Variants of a minibinder against a bacterial acyltransferase

The starting design was a 77-residue minibinder that sat against the first seventeen residues of its target, a bacterial acyltransferase, pairing strand to strand with it. Every structure and binding effect described here was predicted by computation, and none was measured.

Target sequence: MKLMIDKKGAEIIIGDNTRIHGTCIHAQESIHIGNNCLIAANCQIVDSSGHELSFNNVKNRIKTIGKTRPIVIHDNVWIGANTFVLPGVTIGEGSVIGAGSIVVSDIPPYSIARGNPAVVIKTYPAND

Starting design: MKRVRLTISVYPDDDDEPATVTIEQEIPDGTTELGGEVVIVFPDGRVERPVVELDADGNAVKLANSPRLQIEYTQLN

Co-folded model of the target and the binder:
Amino acid sequence: MKLMIDKKGAEIIIGDNTRIHGTCIHAQESIHIGNNCLIAANCQIVDSSGHELSFNNVKNRIKTIGKTRPIVIHDNVWIGANTFVLPGVTIGEGSVIGAGSIVVSDIPPYSIARGNPAVVIKTYPAND
Amino acid sequence: MKRVRLTISVYPDDDDEPATVTIEQEIPDGTTELGGEVVIVFPDGRVERPVVELDADGNAVKLANSPRLQIEYTQLN
Repeated sequence: MKLMIDKKGAEIIIGDNTRIHGTCIHAQESIHIGNNCLIAANCQIVDSSGHELSFNNVKNRIKTIGKTRPIVIHDNVWIGANTFVLPGVTIGEGSVIGAGSIVVSDIPPYSIARGNPAVVIKTYPAND
Repeated sequence: MKRVRLTISVYPDDDDEPATVTIEQEIPDGTTELGGEVVIVFPDGRVERPVVELDADGNAVKLANSPRLQIEYTQLN
């Protein structure tokens, strides 16, 4: 895994028995990955957009710094290969994200989501 | 198996406040090295690997510390 850390005070937490294979994690504020997660190859987990949208002055966009929004990936999450997880996303416990997804919003627990943007396909009863 | 915590203080510049990476994992008994699969990428494009060498009892015998990377290894049993 590649951990890109370019800002002081940033935090990356990776829980117990979590397997991350060939994925880039770029934190400017906070990325928390829980226990027993499986993150397949070539994913991108980033908590910053890089720039503001700046529609009031698009010529200034390149000089702006985008806001950071923390990411939380709860326990027992499976993220398929080539998946992008965007700033501010929370992925609920036990969920599965299909390969090649763009996760733009929160995913509830024990759910299958996929696509661009990722949408929930089905939700299952919680395990104990 | 042993549960361990790898805490990495990362100093991207000459600042006193680090960024922090915390990795918890189970390692098999007899593991001699961990952290080599982790690549820390700095703003200038340089990379460092937070390698920890272990003895037969799972105690750290060498930490790949540098001016920009300070490693803490803890057994969690």

The binder's third strand made backbone hydrogen bonds with target Met1, Leu3 and Ile5, and its second strand did the same with target Ala10, Ile12, Ile14 and Asp16. Binder Val10, Val21, Ile23, Val38 and Ile40 covered a hydrophobic patch formed by target Leu3, Ile5 and Ile14. Salt bridges joined binder Asp15 to target Lys8 and binder Arg3 to target Asp16.

1. My read on Thr22→Ile was probably no real difference in predicted affinity. This second-strand residue kept its backbone hydrogen bonds to target Ile12 and Ile14 and added contact with target Ile13. Other contacts shifted both ways: binder Glu17 reached target Lys8, for example, while binder Ile40 left target Leu3. The starting design remained the running best.

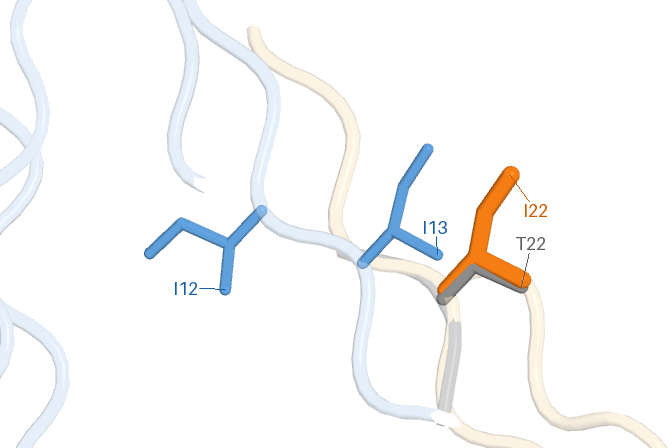
Thr22→Ile, with the old side chain in gray, the new one in orange, and target Ile12 and Ile13 in blue. Each close-up shows one of several predicted models, with close polar atoms joined by dashes; the text follows the consensus of the predictions, so the two can differ.

2. Predicted affinity for the Val47→Glu variant went up sharply. The valine, on the fourth strand, had made no lasting contact with the target, whereas glutamate formed a salt bridge with target Lys2. That pairing of opposite charges probably drove the gain, though binder Pro12 also picked up target Lys7. The mutation was carried forward.

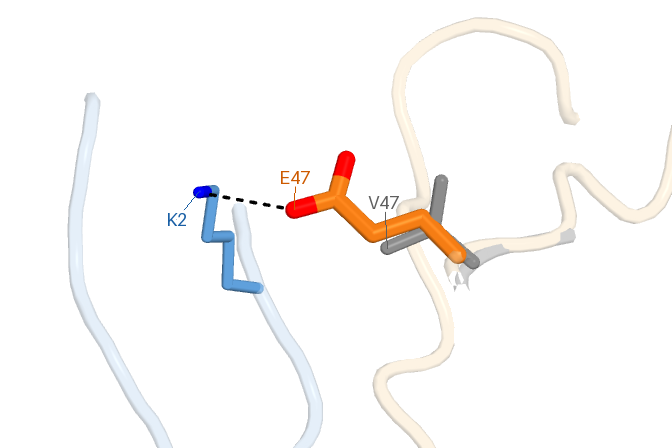
Val47→Glu, shown with target Lys2.

3. The Thr22→Ile variant, now made alongside Glu47, was predicted to bind more avidly than the running best. Both residues made the same backbone bonds to target Ile12 and Ile14, so the contacts did not explain the gain. Isoleucine suits a strand, but its neutral showing in trial 1 suggested a benefit that depended on context. This variant became the running best.

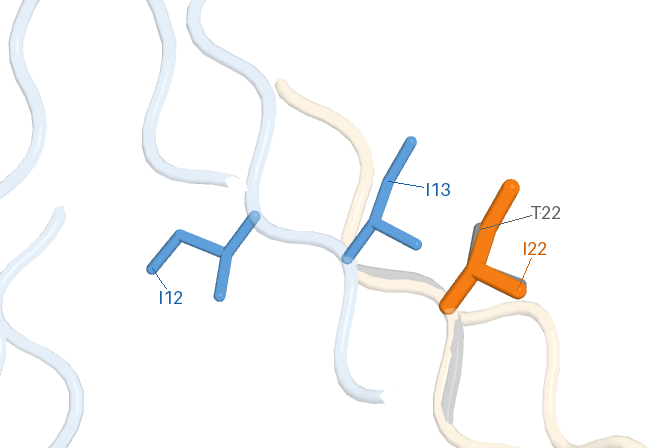
Thr22→Ile, shown with target Ile12 and Ile13.

4. With Pro18→Ser, the modelled binder underperformed the running best by a wide margin. This loop position kept its backbone bond to target Gly9, but binder Val10 and Ile40 lost touch with target Ile5, as did binder Pro12 with target Lys7. Proline's ring restricts the backbone and may have held the loop in a useful shape. Pro18 stayed.

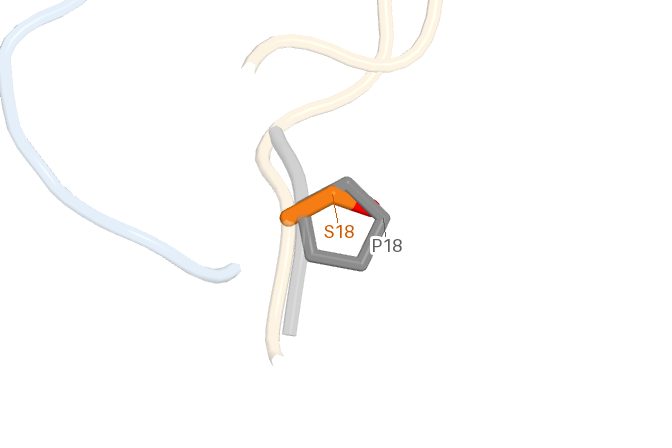
Pro18→Ser, with no target residue near enough to be drawn.

5. I read Ile23→Val as a probable large loss in predicted affinity. Both side chains rested against target Ile14 from the second strand, so no vanished contact accounted for the drop. Valine is one carbon smaller and may have filled this hydrophobic space less completely. Isoleucine was retained.

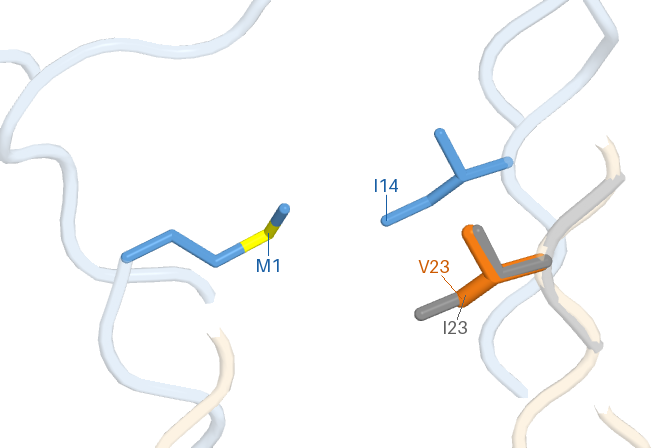
Ile23→Val, shown with target Met1 and Ile14.

6. Predicted affinity for the Val41→Arg variant went down steeply. The third-strand valine had lain against target Lys2 and Met4 while its backbone bonded to target Leu3 and Ile5. With arginine, the binder could not be placed reliably on the target, leaving its contacts unknown. A long, positive side chain beside target Lys2 plausibly disturbed the strand pairing. The mutation was dropped.

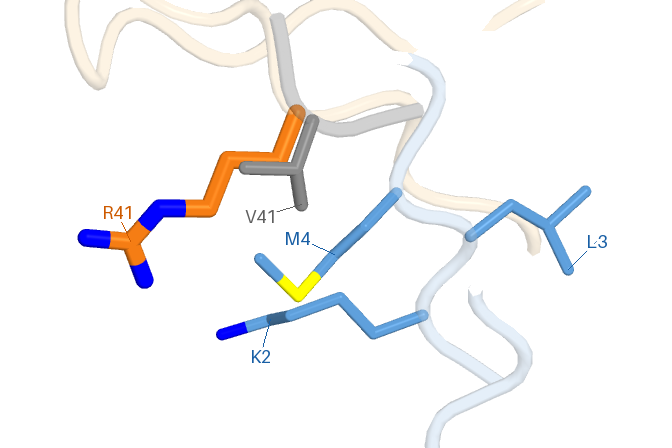
Val41→Arg, shown with target Lys2, Leu3 and Met4.

7. The Glu17→Leu variant was expected to bind far less avidly than the running best. Either loop residue touched target Lys8, but with leucine, binder Ile40 lost contact with target Ile5. Although the glutamate had made no salt bridge, its negative charge may have suited this lysine-bearing target loop in a way a hydrophobic group could not. Glu17 was kept.

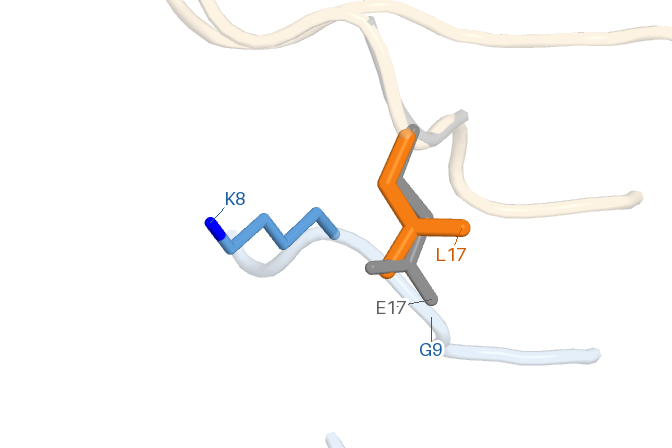
Glu17→Leu, shown with target Lys8 and Gly9.

8. When Val41→Met was assessed, the modelled binder underperformed the running best. Methionine preserved valine's contacts with target Lys2 and Met4 and its backbone bonds to target Leu3 and Ile5, so these gave no explanation. Together with the arginine result, the loss suggested that a compact, β-branched side chain supported this strand better than a long, flexible one. Valine stayed.

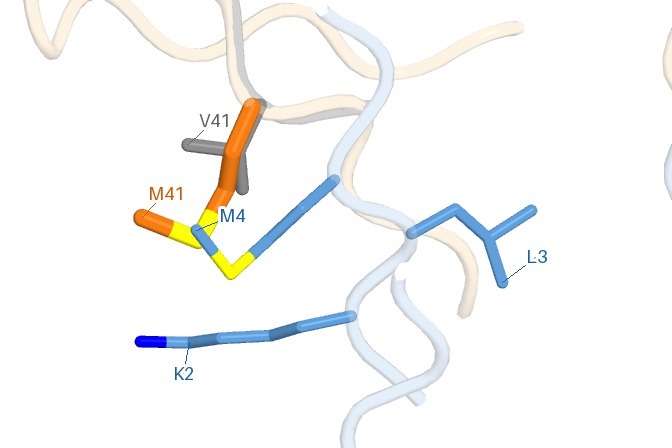
Val41→Met, shown with target Lys2, Leu3 and Met4.

9. My read on Glu26→Thr was probably a gain in predicted affinity. The second-strand glutamate had made a backbone hydrogen bond to target Asp16 while holding its own negative charge close to that acid. Threonine kept the bond and added further hydrogen bonding to the aspartate, and binder Glu24 settled against it too. Relief of repulsion and the new bonding probably both helped. The mutation joined the running best.

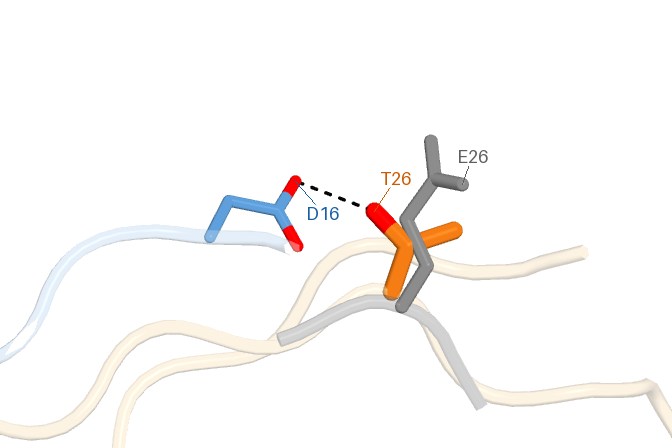
Glu26→Thr, shown with target Asp16.

10. Predicted affinity for the Arg3→Leu variant stayed about the same. On the first strand, the salt bridge with target Asp16 gave way to simple contact, and binder Glu24 no longer leaned on that residue. The bridge apparently contributed little, as can happen when water competes for both charges. The running best was unchanged.

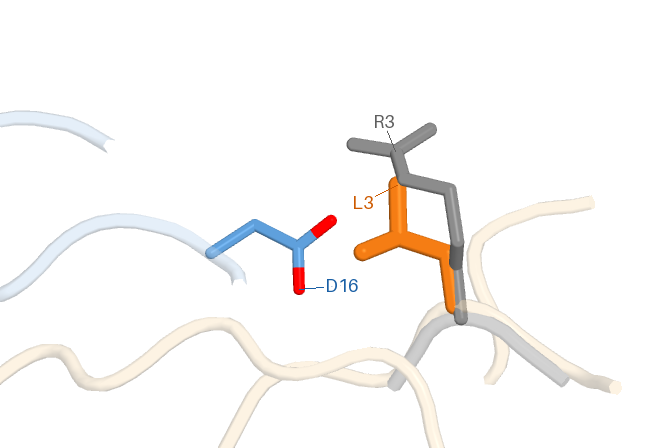
Arg3→Leu, shown with target Asp16.

11. The Glu24→Arg variant was predicted to bind about as well as the running best. This second-strand position kept its backbone bond to target Ile14 and its contact with target Asp16, and now also touched target Gly15. Arginine formed no salt bridge with the aspartate, and binder Arg3 lost its own, perhaps explaining why reversing the charge brought nothing. It was not adopted.

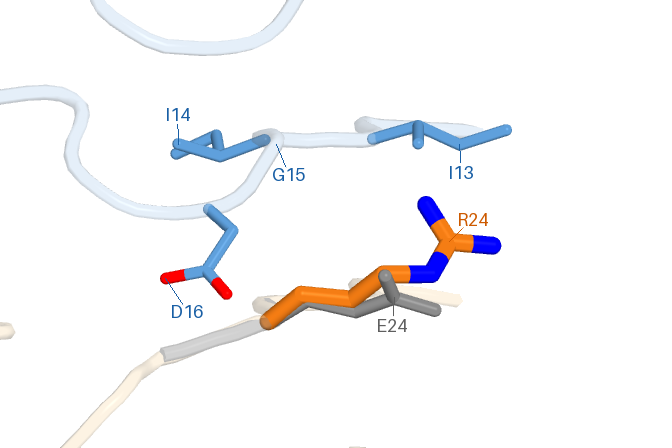
Glu24→Arg, shown with target Ile13, Ile14, Gly15 and Asp16.

12. With Thr20→Ile, the modelled binder performed like the running best. Before and after, this second-strand residue met target Ala10 and Ile12 only through backbone hydrogen bonds. Both side chains are β-branched and presumably supported the pairing similarly. Threonine remained.

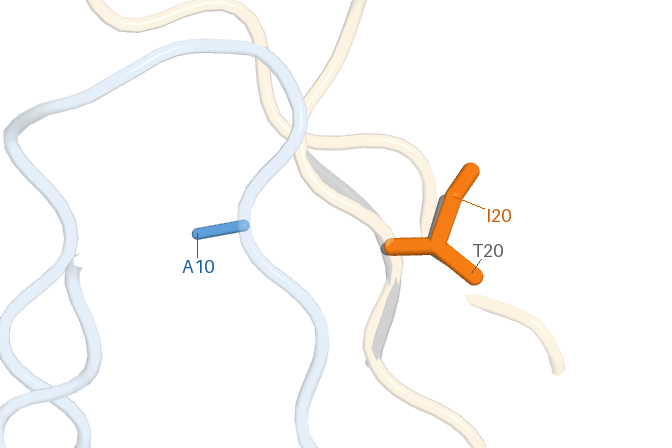
Thr20→Ile, shown with target Ala10.

13. I read Pro18→Tyr as a probable loss in predicted affinity. The loop's backbone bond to target Gly9 survived, but the aromatic ring found no new partner, and binder Pro12 again parted from target Lys7. That both small serine and bulky tyrosine fell short pointed to proline's rigidity as the useful feature. The mutation was set aside.

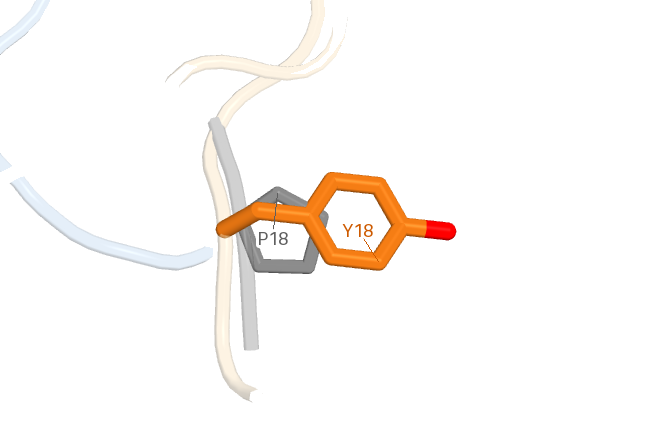
Pro18→Tyr, with no target residue close enough to appear.

14. Predicted affinity for the Ala56→Asp variant was essentially unchanged. Neither residue made lasting contact with the target from this loop, so the added charge probably had nothing there to attract or repel. Alanine was kept.

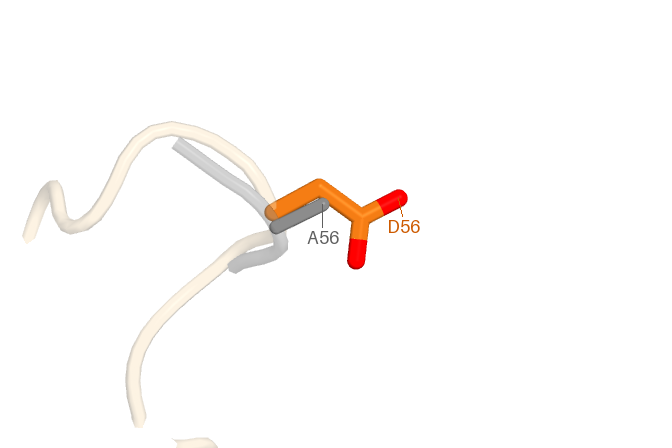
Ala56→Asp, with no target residue near enough to be shown.

15. The Val38→Thr variant was expected to bind about as well as the running best. On the third strand, threonine maintained valine's contact with target Leu3 and also reached target Met1. The two side chains have nearly the same shape, which seemed to matter more here than polarity. The mutation was not carried forward.

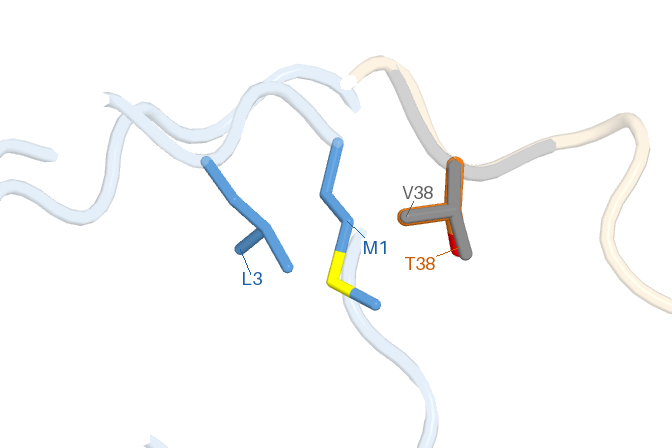
Val38→Thr, shown with target Met1 and Leu3.

16. When Ala19→Val was assessed, the modelled binder underperformed the running best. The second-strand alanine had touched only target Ala10, while valine also met target Ile5 and Lys8. Binder Pro12 and Pro43 gained contact with target Ile5, and binder Glu17 with target Gly9. These additions may have reflected crowding around the target's loop more than an improved fit. Alanine stayed.

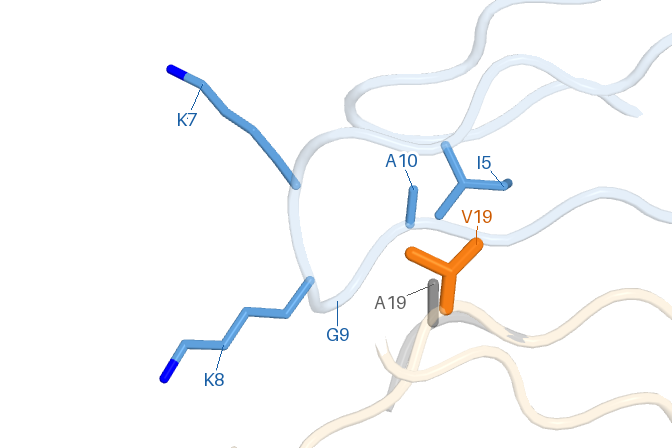
Ala19→Val, shown with target Ile5, Lys7, Lys8, Gly9 and Ala10.

17. My read on Arg3→Lys was probably no real difference in predicted affinity. Lysine preserved the positive charge and touched target Asp16, but did not reproduce arginine's salt bridge. As with leucine, the bridge appeared dispensable. The running best kept Arg3.

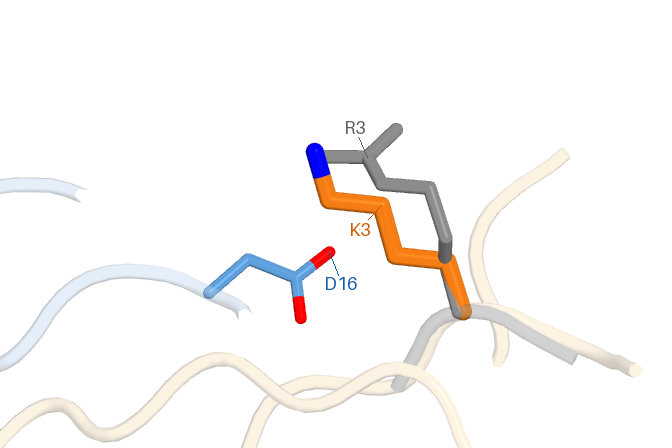
Arg3→Lys, shown with target Asp16.

18. Predicted affinity for the Glu24→Ala variant stayed about level. Alanine retained the backbone bond to target Ile14 and the contact with target Asp16, and also touched target Gly15. With acidic, basic and small side chains faring alike, this position seemed to contribute mainly its backbone. The mutation was not kept.

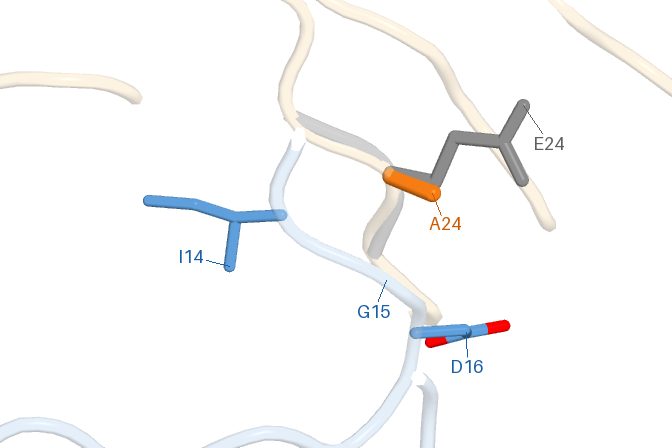
Glu24→Ala, shown with target Ile14, Gly15 and Asp16.

The best design overall carried Thr22→Ile, Glu26→Thr and Val47→Glu. It was predicted to bind far better than the starting design, and its interface was modelled with confidence.

Final design: MKRVRLTISVYPDDDDEPATVIIEQTIPDGTTELGGEVVIVFPDGREERPVVELDADGNAVKLANSPRLQIEYTQLN

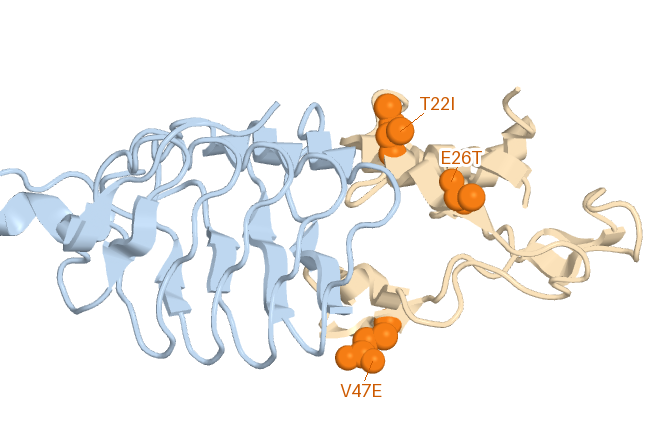
The whole final complex, with the target in pale blue, the binder in pale orange, and side chains that differ from the start as orange spheres.

Against this target, the predictions favored a binder whose second and third strands paired with the target's backbone, with closely fitting hydrophobic side chains alongside. They preferred isoleucine over the shorter valine at binder position 23, against target Ile14, and compact valine at 41, beside target Lys2 and Met4. Position 19 did better as a small alanine, and isoleucine at 22 helped once Glu47 was present. In the binder loop facing target Lys8 and Gly9, they favored glutamate at 17 and a rigid proline at 18.

Among polar contacts, the predictions rewarded an acid at binder position 47 to pair with target Lys2, and a neutral hydrogen-bonding residue at 26 beside target Asp16. Binder positions 3, 20, 24, 38 and 56 tolerated the substitutions tried. The things to avoid, by these predictions, were a negative charge at 26, long side chains at 41, extra bulk at 19, less bulk at 23, a hydrophobic replacement for Glu17, and the loss of Pro18.